Side-chain replacements in a minibinder against a DUF3077 domain-containing protein

This site on a DUF3077 domain-containing protein mixes glutamates, histidines, glutamines and aliphatic side chains across strands, loops and helical segments. A binder must cover the nonpolar surfaces while compensating the polar groups for the water they lose. Every structure and outcome described here comes from computational prediction, with no laboratory measurement.

Target sequence: MPTLKRFSVQGTAVGSEQSIQLDEISILAEPDTLRALGEFLIKAATDMAADGLEHVHLQEVIEGFSHERHVDFIALNRALILPA

Starting sequence of the 93-residue minibinder: GGSFTRIVELPEAILIVEISANPVEVEGYPLHLWVVKIYAYAPSLDRPKEIVLVQLSRYKVLGPPDRGERVVKHFIEQGKKLVKKHIEEVKAQ

Each design is made from, and compared with, the best sequence so far, called the parent sequence.

The first design changes binder asparagine 22 to tyrosine and proline 64 to leucine. Asn22, in strand 2, hydrogen-bonds to the backbone of target Glu17, and Pro64, in a loop, rests on target Ile81. The predicted effect is to reduce binding. Tyr22 still hydrogen-bonds to Glu17, but Leu64 has no lasting partner, the binder shifts, and its Arg58 loses backbone hydrogen bonds to target Gln59 and His67. Either replacement could be responsible, and neither is kept.

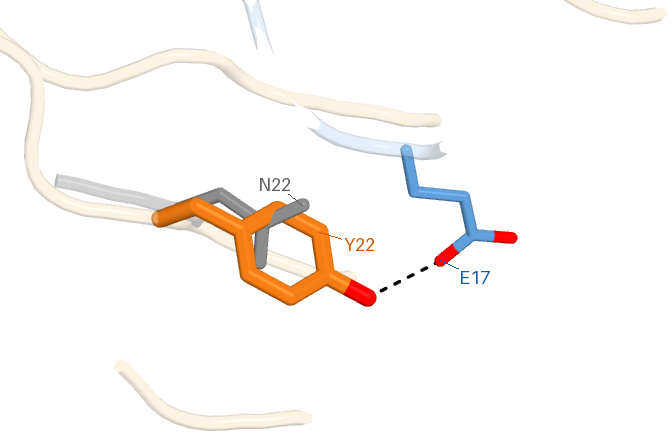
Asparagine 22 to tyrosine beside target Glu17, with the old side chain gray, the new one orange and the target blue. Each close-up shows one of several predicted models, with close polar atoms joined by dashes; some don't hold up in repeat predictions, and the text doesn't count them.

Binder lysine 37 to arginine is paired with glutamate 89 to lysine. Lys37, in strand 3, forms a salt bridge with target Glu17, while Glu89, in the helix, has no regular target contact. With these replacements, the complex is expected to be about as stable as before. Arg37 preserves the bridge and Lys89 remains unengaged, suggesting that either cation serves at position 37. The parent sequence stands.

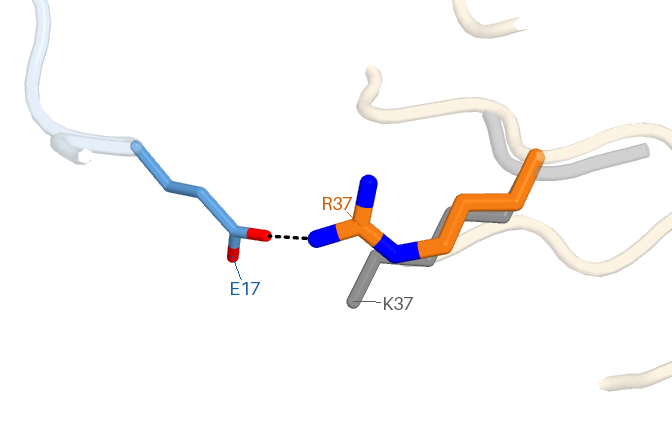
Lysine 37 to arginine, with target Glu17.

The next design changes binder valine 24 to threonine and tyrosine 59 to serine. Val24, in strand 2, touches target Ser19, and Tyr59, in strand 4, lies across target His57, Gln59 and Glu60. The model suggests that affinity is higher than before. Thr24 still touches Ser19, and Ser59 hydrogen-bonds to target Gln59, while binder Ser57 gives up its bond there. A small hydroxyl side chain may suit this polar patch better than a ring, although the two effects are not separated. Both replacements enter the parent sequence.

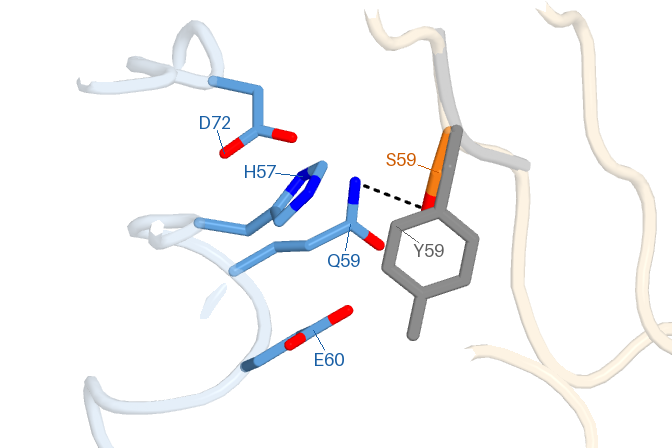
Tyrosine 59 to serine, with target His57, Gln59, Glu60 and Asp72.

Binder glycine 63 to leucine alters a strand 4 residue that only grazes target Ile81. Upon this replacement, the complex is predicted to form more readily. Leu63 packs against target His55 and Ile81, and further contacts appear, including binder Lys60 against target Thr12. The leucine probably fills space that glycine leaves open and buries nonpolar surface. It is carried forward.

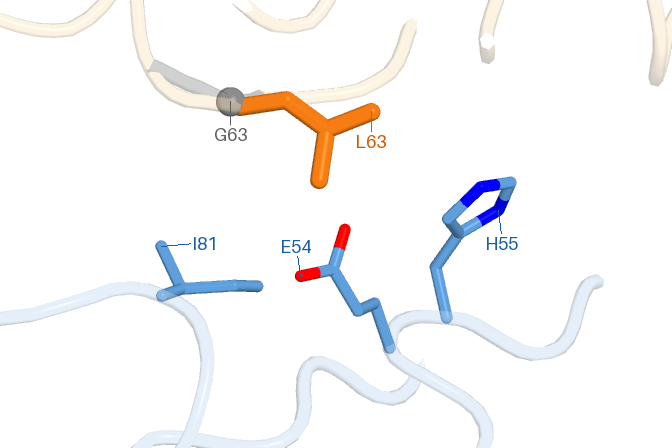
Glycine 63 to leucine, with target Glu54, His55 and Ile81.

In the loop after strand 4, binder arginine 67 is changed to asparagine. Arg67 lies against target Glu54, forms a salt bridge with it and hydrogen-bonds to the backbone of target Leu80. Applied to the parent sequence, the replacement disfavors binding in the model. Asn67 makes only a hydrogen bond to Glu54, and binder Leu62 and Leu63 lose their packing on target Leu76 and Ile81, respectively. Arginine's charge and reach both appear useful, and it is retained.

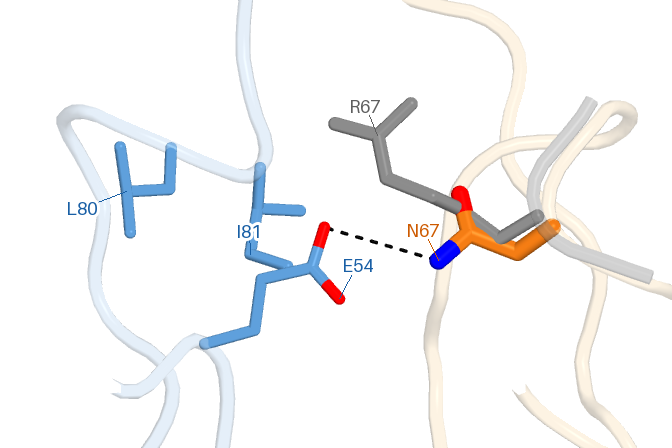
Arginine 67 to asparagine, with target Glu54, Leu80 and Ile81.

Another design combines binder valine 26 to leucine with leucine 63 to serine. Val26, in strand 2, contacts target Gln10, and Leu63 contacts target His55 and Ile81. The computed effect is to reduce binding greatly. Leu26 still meets Gln10, but Ser63 holds no steady contact and the binder moves on the target. Loss of the leucine's packing is a plausible cause, though added bulk at position 26 may contribute. Neither replacement is kept.

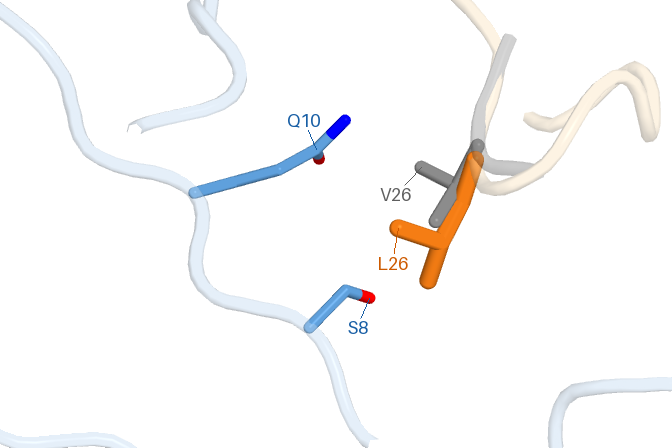
Valine 26 to leucine, with target Ser8 and Gln10.

Binder glutamine 78 to arginine changes a helix residue that leans on target Glu60. If the binder acquires this arginine, the modelled complex is about as stable as before. The new side chain keeps that contact and adds a hydrogen bond to the backbone of target Gln59, which may only repay the cost of displacing water and ordering a flexible chain. The parent sequence keeps glutamine.

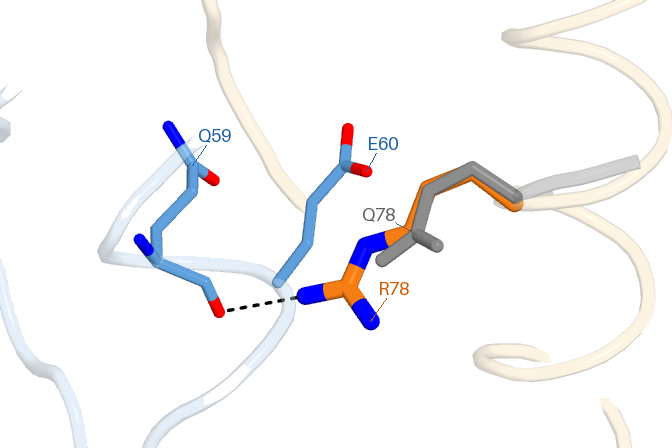
Glutamine 78 to arginine, with target Gln59 and Glu60.

Binder serine 44 to aspartate comes with leucine 62 to proline. Ser44 occupies a loop with no persistent target contact, whereas Leu62, in strand 4, packs against target Gln10 and Leu76. The model suggests that affinity is far lower than before. It cannot place this binder reliably, so no new contacts can be described. Proline lacks an amide hydrogen and may disrupt the strand, though a role for Asp44 is not excluded. The design is set aside.

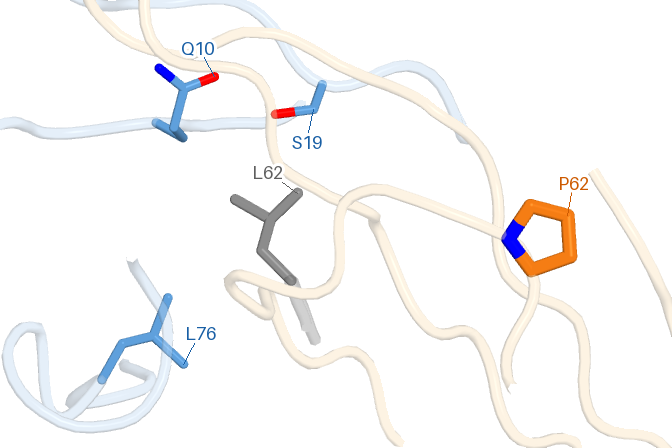
Leucine 62 to proline, superimposed on the parent's pose, with target Gln10, Ser19 and Leu76.

The next pair is binder lysine 60 to arginine and arginine 70 to leucine. Lys60, in strand 4, touches target Thr12 and hydrogen-bonds to it and to the backbone of target Ser16; Arg70, in the helix, forms a salt bridge with target Glu54. Upon these replacements, the complex is expected to form less readily. Arg60 keeps the lysine's contacts except the hydrogen bond to Thr12, and Leu70 disengages from the target. Either lost polar interaction could explain the result, and the parent sequence stands.

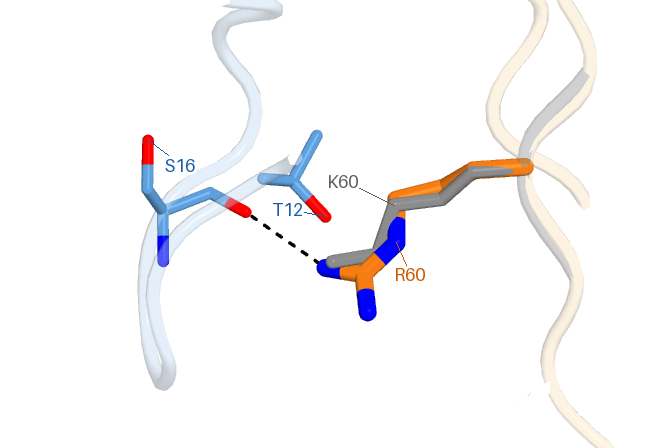
Lysine 60 to arginine, with target Thr12 and Ser16.

Binder phenylalanine 75 to histidine alters a helix residue that only brushes target His57 and Glu60. In the parent sequence, this replacement is predicted to disfavor binding. His75 skims Glu60, and contacts lapse elsewhere, including the bond from binder Ser59 to target Gln59. The ring's own contacts explain little, so phenylalanine may act by positioning its neighbors. It is retained.

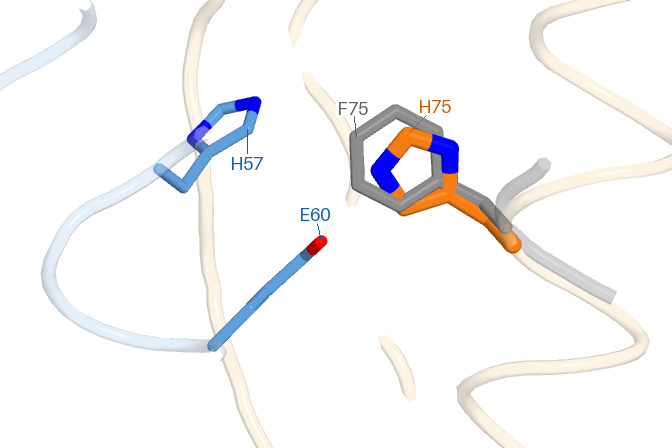
Phenylalanine 75 to histidine, with target His57 and Glu60.

In strand 3, binder tyrosine 29 is changed to valine. Tyr29 lies against target Leu82 and Pro83. The predicted effect is essentially to leave binding as it was. Val29 reaches the same residues, which suggests that an aromatic ring is unnecessary here. The parent sequence is unchanged.

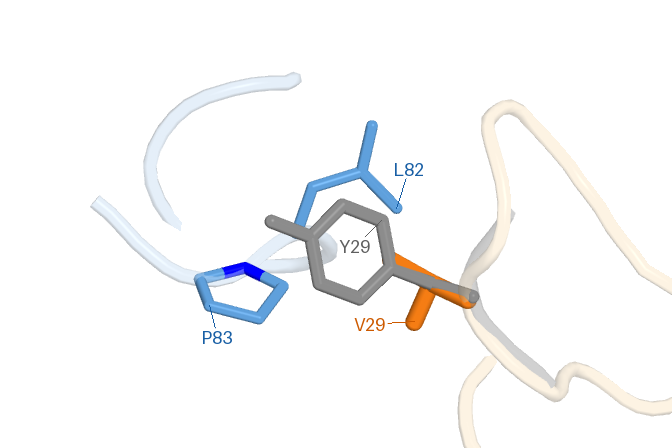
Tyrosine 29 to valine, with target Leu82 and Pro83.

Binder tyrosine 29 to glutamate puts a charge where the ring meets target Leu82 and Pro83. With this replacement, the computed complex is about as stable as before. Glu29 touches both residues, perhaps through its methylene groups while the carboxylate stays in water. It is not carried forward.

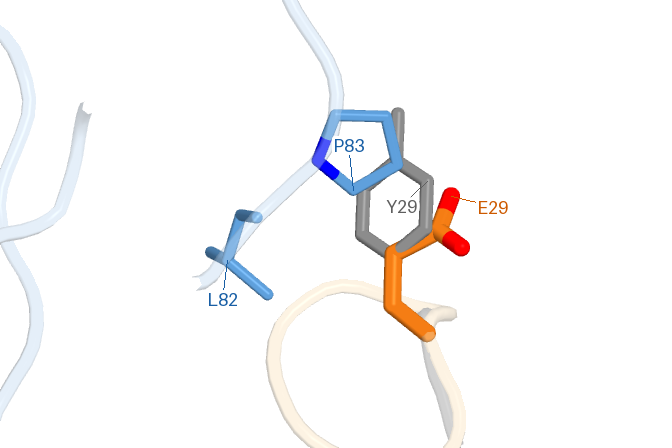
Tyrosine 29 to glutamate, with target Leu82 and Pro83.

Binder proline 64 to methionine changes the loop residue resting on target Ile81. The model puts affinity far lower than before. Met64 finds no stable contact, the binder shifts, and its Arg58 loses the backbone bonds to target Gln59 and His67, as in the design containing Leu64. Proline's rigid ring probably shapes the loop in a way that neither flexible hydrophobic residue reproduces. Pro64 stays.

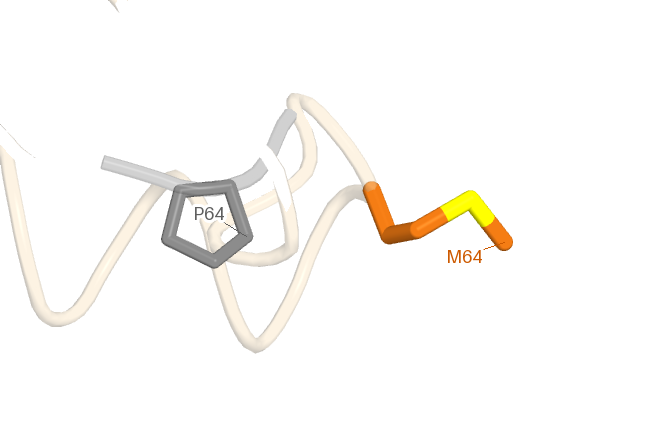
Proline 64 to methionine, with the parent binder superimposed on the new pose.

Binder arginine 67 to asparagine is now combined with histidine 74 to serine. Arg67 engages target Glu54 and Leu80, while His74, in the helix, packs against target His55 and Glu60 and hydrogen-bonds to the latter. Upon both replacements, the complex is predicted to form far less readily. Asn67 scarcely reaches Glu54, and Ser74 has no lasting partner. The decline is larger than with Asn67 alone, suggesting that His74 makes its own contribution. Neither replacement is kept.

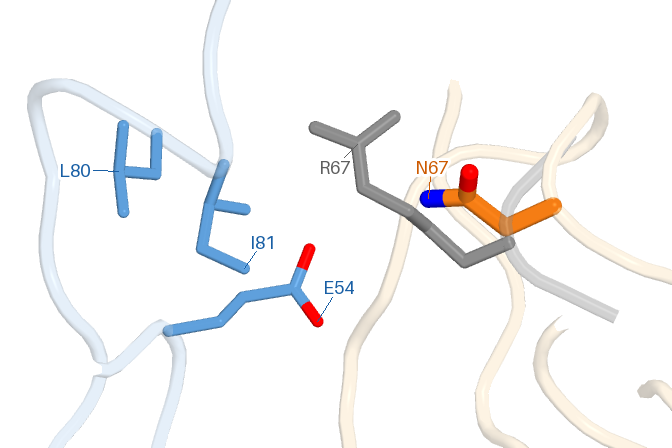
Arginine 67 to asparagine in the paired design, with target Glu54, Leu80 and Ile81.

Binder tyrosine 29 to serine shortens the side chain facing target Leu82 and Pro83. Applied to the parent sequence, it is roughly neutral for predicted binding. Ser29 touches only Pro83, so contact with Leu82 from this position seems dispensable. The parent sequence keeps tyrosine.

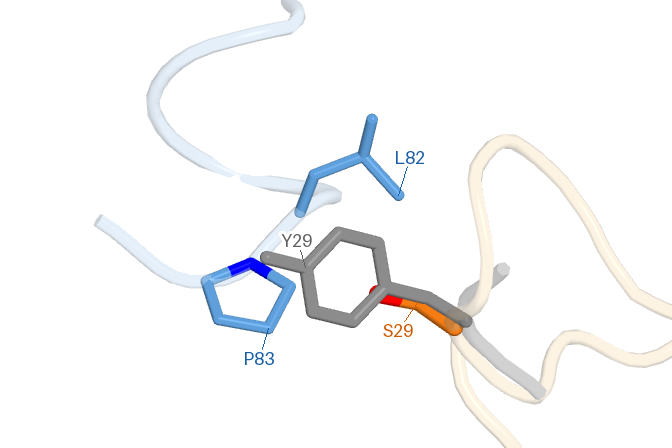
Tyrosine 29 to serine, with target Leu82 and Pro83.

In strand 4, binder serine 57 to alanine accompanies serine 59 to tyrosine. Ser57 hardly meets target Gln59, whereas Ser59 hydrogen-bonds to it. The modelled effect is to reduce binding. Ala57 remains marginal, and Tyr59 lies against target Gln59 and Glu60 without the hydrogen bond. Together with the earlier change from tyrosine to serine, this suggests a preference for serine at position 59, although neither design isolates it. Both serines stay.

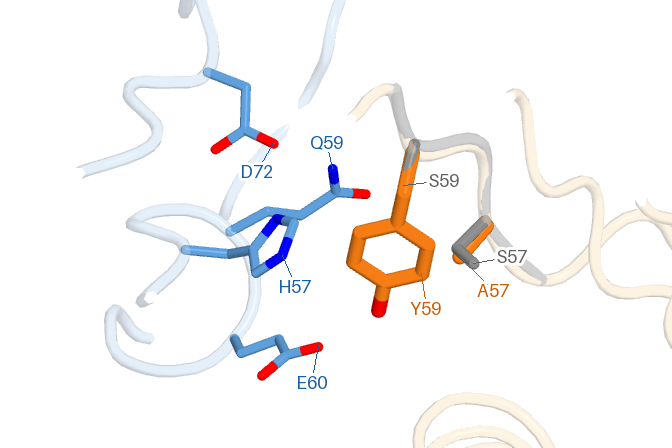
Serine 59 to tyrosine and serine 57 to alanine, with target His57, Gln59, Glu60 and Asp72.

Binder histidine 74 to glutamate replaces the helix residue that touches target His55 and hydrogen-bonds to target Glu60. If the binder acquires this glutamate, the complex is expected to be less stable. Glu74 hydrogen-bonds to His55 but no longer contacts Glu60, plausibly because the carboxylates repel each other. The replacement is not kept.

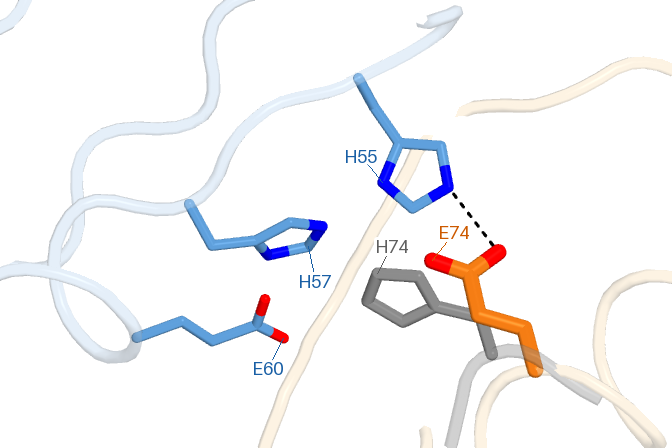
Histidine 74 to glutamate, with target His55, His57 and Glu60.

The best design overall carries valine 24 to threonine, tyrosine 59 to serine and glycine 63 to leucine. It is predicted to bind far better than the starting sequence, and its interface is modelled with confidence.

Best sequence: GGSFTRIVELPEAILIVEISANPTEVEGYPLHLWVVKIYAYAPSLDRPKEIVLVQLSRSKVLLPPDRGERVVKHFIEQGKKLVKKHIEEVKAQ

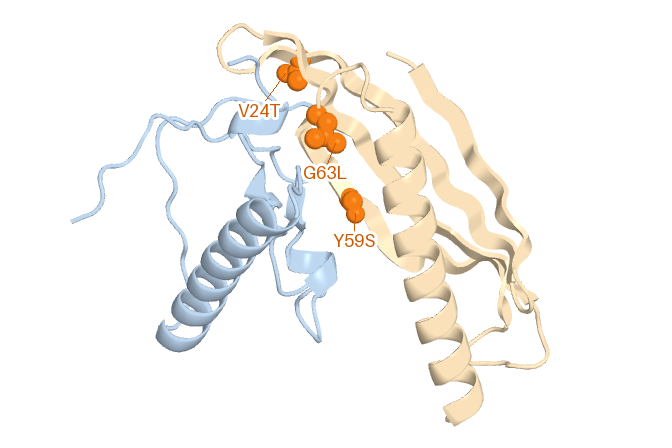
The whole final complex, with the target pale blue, the binder pale orange and side chains that differ from the start as orange spheres.

The predictions favor an interface centered on binder strand 4 and the following loop. Its nonpolar part places Val61 against target His55 and His57, Leu62 against target Gln10 and Leu76, and Leu63 and Pro64 against target Ile81. Single replacements give direct support for leucine's bulk at position 63 and for proline at 64. Nearby, binder Arg58 supplies backbone hydrogen bonds, and a small hydrogen-bonding residue appears preferable at 59.

Around this center, the predictions favor cations or hydrogen-bond donors facing the target's glutamates: binder Arg67, and possibly Arg70, at Glu54, His74 at Glu60, and lysine or arginine 37 at Glu17. Phenylalanine is preferred to histidine at binder position 75, whereas position 29 accepts varied side chains and arginine at 78 brings no clear gain. The predictions argue against shortening and neutralizing binder Arg67, placing an acid at 74 or exchanging Pro64 for a flexible residue. On the less direct evidence of paired replacements, they also disfavor proline at 62 and serine at 63 or 74.